We started with a nanobody modelled against the mutator protein MutT4.

Target sequence: MIREGEERRVYILGYIEELRKVVGTRPLILVGSAIIILNDNQEVLLQYRSDTYDWGVPGGAMELGETTEETARRELFEETGLNAKIMQFIGVLSGKEVYFQYPNGDEIFNVIHLYQGHHVSGELRLDHEGLQLQYFPVDKLPNLNKTTEKILQKFLYALTE

Starting nanobody: QVQLVESGGGLVQAGGSLRLSCAASGRTFSRYNFGWFRQAPGKERDIVAAIQWDEVNKYYADSVKGRFTISRDNAKNTVYLQMNSLKPEDTAVYYCNAVIPSASPRESIRSWGQGTQVTVSS

Here is the predicted structure of the unmutated complex.
């Protein structure tokens, strides 16, 4: 997809990019999905991002016309090269806990649809926005972005229910 | 939108130390995340260390942990990489990178320096 278009690349601006052109940095409700992938040793897949310079779970914003599961599958594949045959819905994170103001002034309140992927296939590969992909034991996590901290807290809590 | 100039590279014997500097010109230095990357001949550019705009989180590649230290001085608009216990494998061109993240990653403002050569002889 992105690789095929590099010499004839058409930058298809996403929904959020187009909306920011109109509203600037005003607070937005940003709907998206995040994906938990565990390997056989129960280690979680994290991505070190080239923009925020922190570790997080794969994920991103919903595009027009997608379901939240379609967003999860697209983001997982784009960022990690992986596919999951089953996307188990875990829950939603929203509200003040997922507010963030970016250094450029953008303000968001996330609505994050959390999935766990099962029956995973494919080979790990980085996209343009990632610098590393690595599995971590849940008891030896690196420094996470704040949103991923809350995502993993919700996921781990759900396991005890 | 920010110009970056690296300095401090050179030839050093294994076991030695170097301090790289990345001077940033332009506004909003305190809003940038900074990273040091390196590229050895025939290899891809890899992240070495990073420091977030709020200085709370730092990152180091496994190959440099315990030997390299990243820091920033917002008053001098400068980012540093202290490299100790240098090995021949650290030989590369070192690049400074600056990013202002946004809610839309494609809208992030990114800048690269021209690089500084570090050569570690055995």
């Amino acid at each position: 997809m992105i690789r095929e278009g590099e010499e004839r690349r058409v930058y298809i601006l996403g929904y959020i990019e187009e909306l920011r052109k109109v509203v600037g940095t005003r607070p937005l409700i940003l709907v998206g999905s995040a994906i938990i992938i565990l390997n056989d040793n129960q280690e979680v897949l994290l991505q070190y991002r080239s923009d925020t310079y922190d570790w997080g779970v794969p994920g991103g914003a919903m595009e027009l016309g997608e379901t939240t599961e379609e967003t999860a599958r697209r983001e997982l594949f784009e960022e990690t090269g992986l596919n999951a045959k089953i996307m188990q819905f875990i829950g939603v994170l929203s509200g003040k806990e997922v507010y963030f103001q970016y250094p450029n002034g953008d303000e968001i309140f996330n609505v994050i649809h959390l999935y766990q992927g099962h029956h995973v296939s494919g080979e790990l590969r980085l996209d343009h926005e990632g610098l590393q992909l690595q599995y971590f034991p849940v008891d030896k996590l690196p420094n996470l972005n704040k949103t991923t901290e809350k995502i993993l807290q919700k996921f781990l809590y759900a396991l005890t229910e | 939108q920010v110009q970056l100039v690296e300095s401090g590279g050179g030839l050093v014997q294994a076991g030695g130390s170097l301090r790289l500097s990345c001077a940033a010109s332009g506004r909003t230095f305190s809003r940038y995340n900074f990273g040091w990357f390196r590229q050895a001949p025939g290899k891809e550019r890899d992240i070495v260390a990073a420091i977030q705009w709020d200085e709370v989180n730092k990152y180091y590649a496994d190959s440099v942990k315990g030997r390299f230290t990243i820091s920033r001085d917002n008053a001098k608009n400068t980012v540093y990489l202290q490299m100790n216990s240098l090995k021949p494998e650290d030989t590369a061109v070192y690049y400074c990178n600056a990013v202002i993240p946004s809610a839309s990653p494609r809208e992030s403002i990114r800048s690269w320096g021209q690089g500084t050569q570090v050569t570690v002889s055995s």

Numbering runs sequentially along each chain, without an antibody scheme. Every structure and affinity here was predicted, with no measurement behind it.

The nanobody gathered Asn33, Phe37, Ile47, Ala50 and Val99 around target Tyr53, a strand residue that also hydrogen-bonded to binder Asn97. CDR2 met target Tyr48, Asp54 and Trp55, while CDR3 spread over the target's Asp51 and Pro103 loops and reached its helix at Glu17. Each trial was made from the best design so far, which we will call the parent.

## Trial 1: Position 105

Changing Pro105 to Gly in CDR3 lowered predicted affinity. Proline had rested against target Glu129, whereas glycine only grazed target Arg49 and Asp51, and binder Ala103 lost its packing against target Asp106. Having a side chain here probably helped seat the loop.

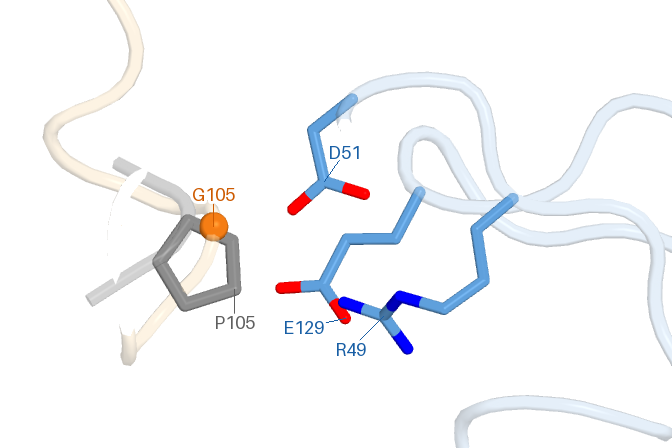
Pro105 to Gly, with the old side chain gray, the new residue orange, and target Arg49, Asp51 and Glu129 blue. Each close-up shows one of several predicted models, with close polar atoms joined by dashes; some don't hold up in repeat predictions, and the text doesn't count them.

## Trial 2: Position 106

Next door, Arg106 to Leu made predicted affinity far lower. Arginine had lain against target Tyr11, and with leucine the nanobody could not be placed reliably. Length or charge may have mattered, but that contact hardly explained so large a loss.

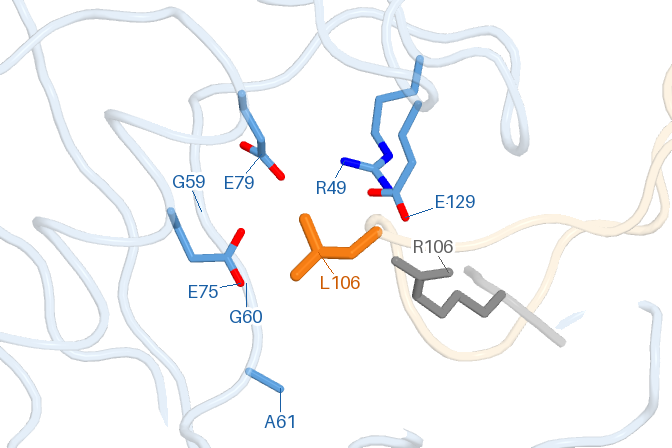
Arg106 to Leu, overlaid on the parent's pose, with target Arg49, Glu75, Glu79 and Glu129.

## Trial 3: Position 57

With Asn57 to Phe in CDR2, predicted affinity was much lower. Asparagine had hydrogen-bonded to Asn143 in a target loop. A bulky phenyl ring cannot replace that bond, which may be why the binding arrangement became uncertain.

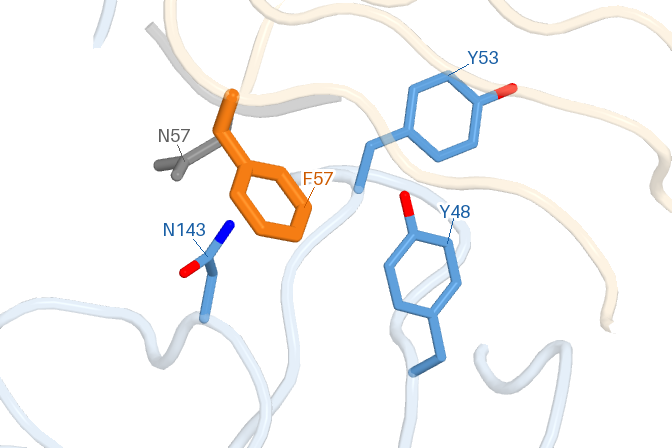
Asn57 to Phe, overlaid on the parent's pose, with target Tyr48, Tyr53 and Asn143.

## Trial 4: Position 110

Arg110 to Asn, late in CDR3, gave far lower predicted affinity. Arginine had hydrogen-bonded to both the backbone and side chain of target Ser50. The variant had no dependable pose; asparagine, although polar, was perhaps too short to span the gap.

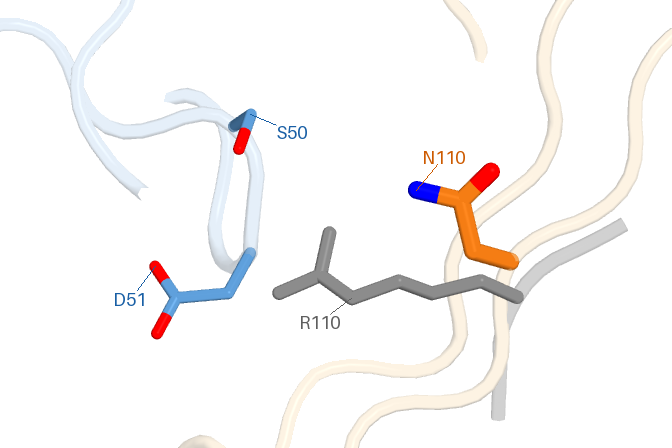
Arg110 to Asn, with target Ser50 and Asp51.

## Trial 5: Positions 33, 100 and 103

Asn33 to Pro in CDR1 came with Ile100 to Leu and Ala103 to Pro in CDR3, and predicted affinity was far lower. In the parent, Asn33 had bonded to the backbone of target Asp51 and Thr52, Ile100 had touched target Pro103 and Asn104, and the Ala103 backbone had bonded to target Asp106. No convincing complex emerged. Proline donates no hydrogen bonds and constrains the backbone, so both prolines were plausible causes, though neither was tested alone.

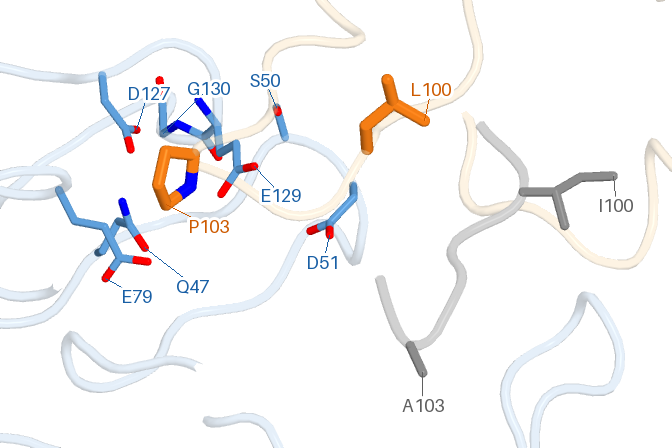
Ala103 to Pro and Ile100 to Leu, overlaid on the parent's pose, with target Ser50, Asp51 and Glu129.

## Trial 6: Position 108

After Ser108 to Arg in CDR3, predicted affinity was sharply lower. Serine had only brushed target Asp51, yet arginine left the docking unresolved. Lost contacts did not explain this; there may have been too little room for a long, charged side chain.

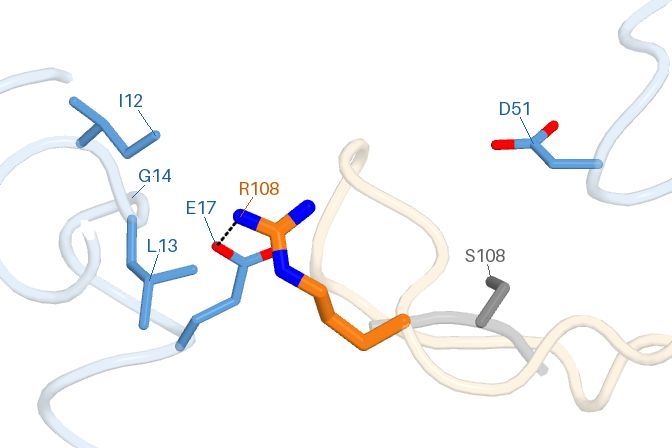
Ser108 to Arg, with target Gly14, Glu17 and Asp51.

## Trial 7: Position 101

Pro101 to Gln in CDR3 led to lower predicted affinity. Proline had nestled against target Asp51, Thr52 and Pro103. Glutamine met target Thr52 and Tyr102 as the nanobody shifted, suggesting that the compact ring had helped fix its orientation.

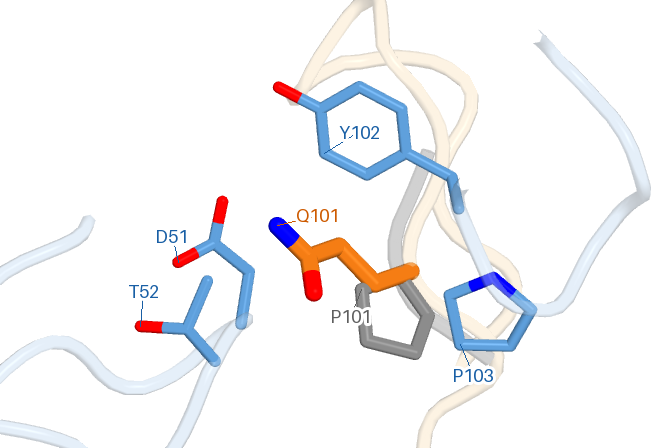
Pro101 to Gln, with target Asp51, Thr52, Tyr102 and Pro103.

## Trial 8: Positions 97, 100 and 105

Together, the CDR3 changes Asn97 to Leu, Ile100 to Leu and Pro105 to Asn left predicted affinity far lower. The original residues had engaged the target at Tyr53, the Pro103 loop and Glu129, respectively, and the variant could not be positioned with confidence. Leucine could not keep the hydrogen bond to target Tyr53, one possible cause that this combination did not isolate.

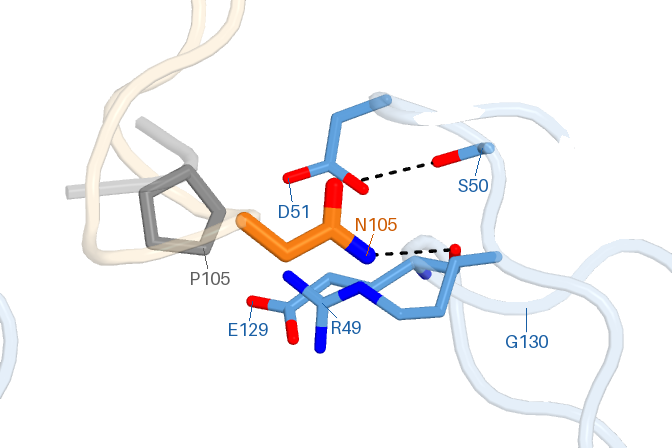
Pro105 to Asn, with target Arg49, Asp51 and Glu129.

## Trial 9: Position 105

Pro105 to Ser left predicted affinity essentially unchanged. Serine kept the packing against target Glu129 and added hydrogen bonds to it and to target Asp51. Elsewhere, binder Ala103 and Ser104 lost some packing, Arg110 lost its bond to the backbone of target Ser50, and Glu107 sat close to the like-charged target Glu17. Gains and losses apparently cancelled, and the starting design remained the parent.

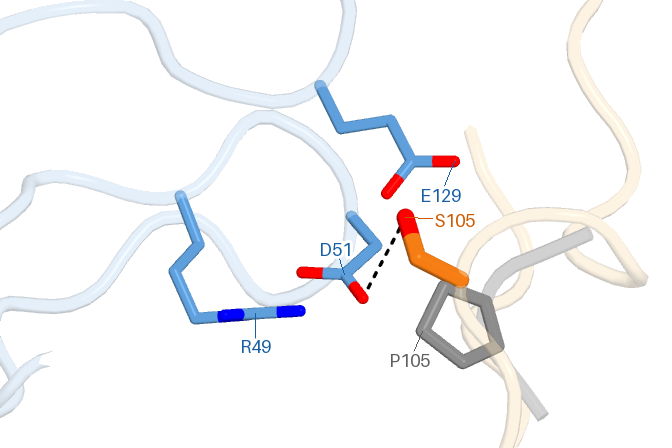
Pro105 to Ser, with target Arg49, Asp51 and Glu129.

## Trial 10: Position 103

With Ala103 to Ser in CDR3, predicted affinity was higher. Serine preserved alanine's packing against target Tyr102 and Asp106 and its backbone bond to the latter, while adding hydrogen bonds to target Arg20 and Asp106. A small hydroxyl seemed to suit these charged neighbours, even though binder Glu107 came close to the negative charge of target Glu17. This became the parent.

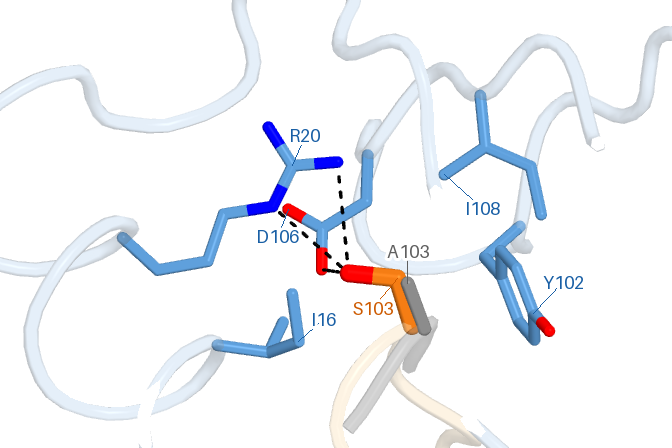
Ala103 to Ser, with target Arg20, Tyr102 and Asp106.

## Trial 11: Positions 33, 34 and 103

Asn33 to Tyr and Phe34 to Glu in CDR1, combined with Ser103 to Ile, made predicted affinity much lower. There was no trustworthy pose to inspect. Tyrosine may have disrupted the bonds from Asn33 to the target backbone, and isoleucine lacked the hydroxyl that had reached target Arg20 and Asp106. Phe34 had scarcely met target Tyr53, but a charge there might have disturbed the nanobody's fold. These effects could not be separated.

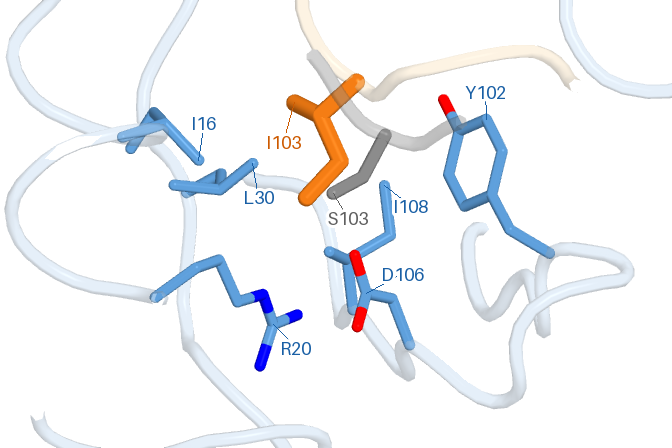
Ser103 to Ile, with target Arg20, Tyr102 and Asp106.

## Trial 12: Position 101

Pro101 to Asp drove predicted affinity far lower. The nanobody's placement became doubtful. Aspartate removed the rigid ring and put a negative charge where proline had touched target Asp51, so repulsion may explain why it fared worse than glutamine had.

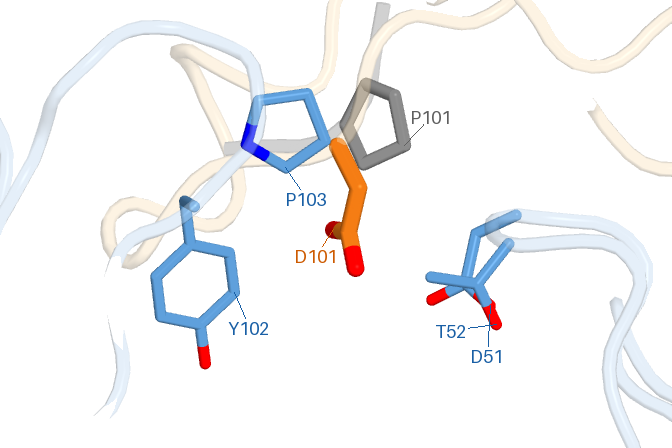
Pro101 to Asp, with target Asp51, Thr52 and Pro103.

## Trial 13: Position 100

On its own, Ile100 to Leu gave higher predicted affinity and was carried forward. Both isomers lay against target Pro103 and Asn104. However, binder Pro101 gained a backbone-to-backbone hydrogen bond with target Asn104, and binder Gln52 now leaned on target Tyr53. Moving the side chain's branch point probably let the loop settle more closely. In hindsight, the accompanying changes likely caused the losses in trials 5 and 8.

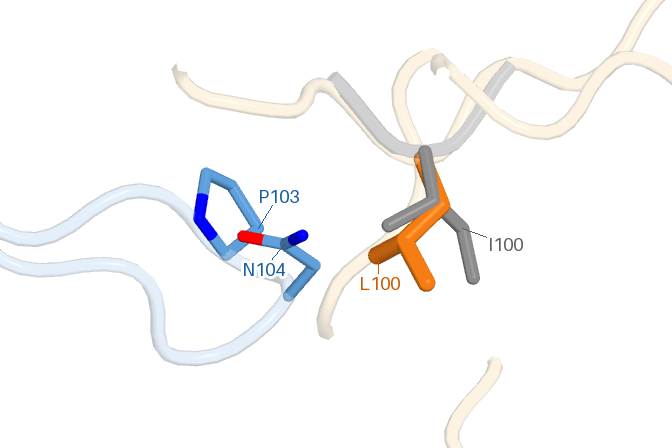
Ile100 to Leu, with target Pro103 and Asn104.

## Trial 14: Positions 28, 33 and 107

When Thr28 to Asp and Asn33 to Ser in CDR1 joined Glu107 to Leu in CDR3, predicted affinity was higher, and all three entered the parent. Position 28 had no lasting target contact before or after. Ser33 stayed against target Tyr53 but gave up asparagine's bonds to the target backbone. Leu107 lay along target Glu17 and Arg20, removing a like-charge pairing, and binder Arg31 gained a bond to the backbone of target Asn104. Relief of repulsion was a plausible explanation, but no single change could be credited.

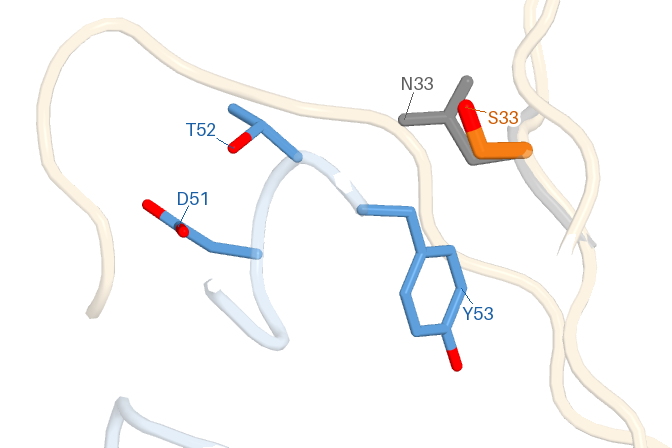
Asn33 to Ser, with target Asp51, Thr52 and Tyr53.

## Trial 15: Position 103

For Ser103 to Phe, predicted affinity was far lower. Phenylalanine touched target Ile16, Arg20, Leu30, Tyr102 and Asp106, but serine's hydrogen bonds disappeared, including the one from its backbone. Broader packing apparently could not make up for them.

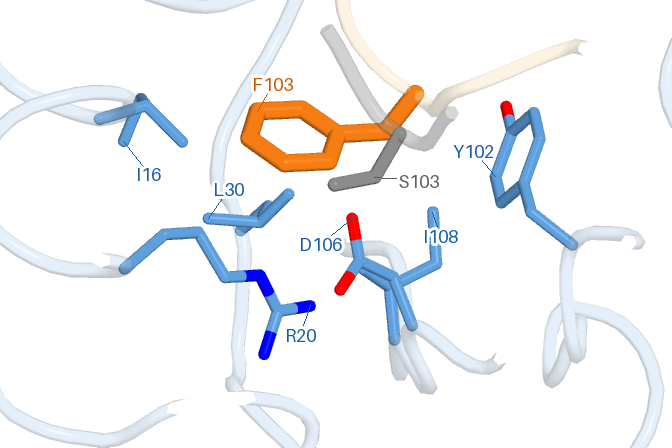
Ser103 to Phe, with target Ile16, Arg20, Leu30, Tyr102 and Asp106.

## Trial 16: Positions 100, 102 and 103

Leu100 to Ser, Ser102 to Gly and Ser103 to Tyr together produced much lower predicted affinity. In the parent, leucine had covered target Pro103 and Asn104, and both serines had hydrogen-bonded to target Asp106. The variant found no clear seat, perhaps because several neighbouring CDR3 supports were altered at once.

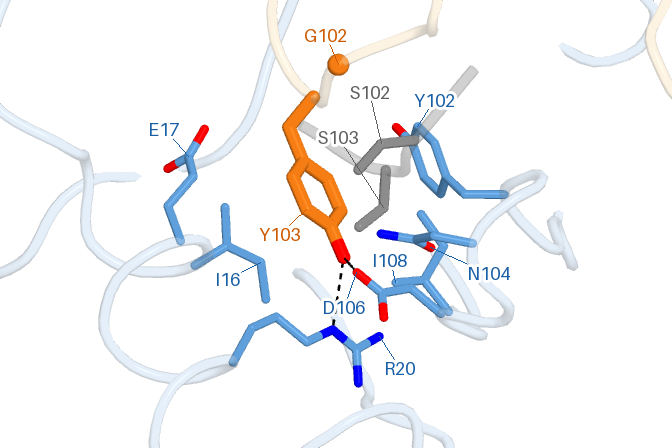
Ser103 to Tyr and Ser102 to Gly, with target Arg20, Tyr102, Asn104 and Asp106.

## Trial 17: Position 103

Ser103 to Arg brought predicted affinity far lower. Arginine rested against target Tyr102 and Ile108 without forming a salt bridge to target Asp106. Serine's hydrogen bonds were lost, as was the backbone bond between binder Pro101 and target Asn104. As with phenylalanine, the side chain was probably too large to preserve the loop's fit.

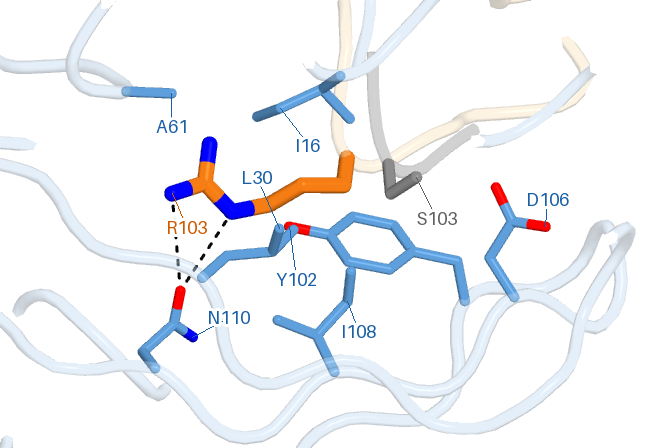
Ser103 to Arg, with target Tyr102, Asp106 and Ile108.

## The resulting design

The best design came from trial 14. It carried Thr28 to Asp, Asn33 to Ser, Ile100 to Leu, Ala103 to Ser and Glu107 to Leu, with a confidently modelled interface and far higher predicted affinity than the start.

Final nanobody: QVQLVESGGGLVQAGGSLRLSCAASGRDFSRYSFGWFRQAPGKERDIVAAIQWDEVNKYYADSVKGRFTISRDNAKNTVYLQMNSLKPEDTAVYYCNAVLPSSSPRLSIRSWGQGTQVTVSS

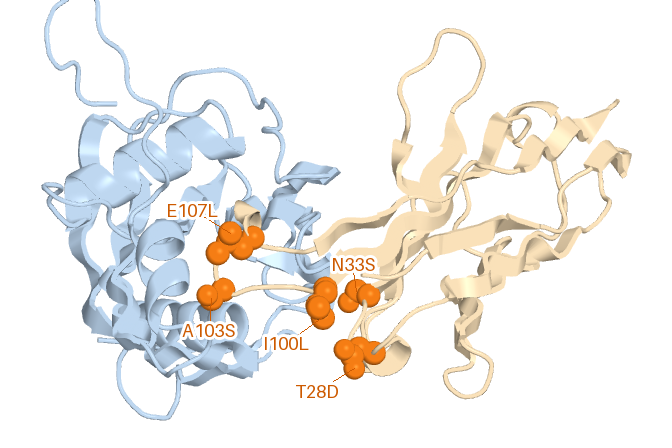
The final complex, with the target pale blue, the binder pale orange, and side chains that differ from the start as orange spheres.

So what did this target want from a binder? The favored designs surrounded target Tyr53 with nonpolar binder residues at 37, 47, 50 and 99 and a hydrogen bond from Asn97, although none of these was tested alone. In CDR3, the predictions favored leucine at 100 and proline at 101 against the target's Pro103 loop, a small serine at 103 bonding to target Arg20 and Asp106, and proline or serine at 105. Leucine at 107, beside target Glu17, was favored as part of a combination.

The predictions also supported keeping binder Arg106, which ended in a salt bridge with target Glu17, along with Asn57, Ser108 and Arg110, even though those three made no steady contact in the final model. They argued against bulk at 103, glutamine or aspartate at 101, glycine at 105 and arginine at 108.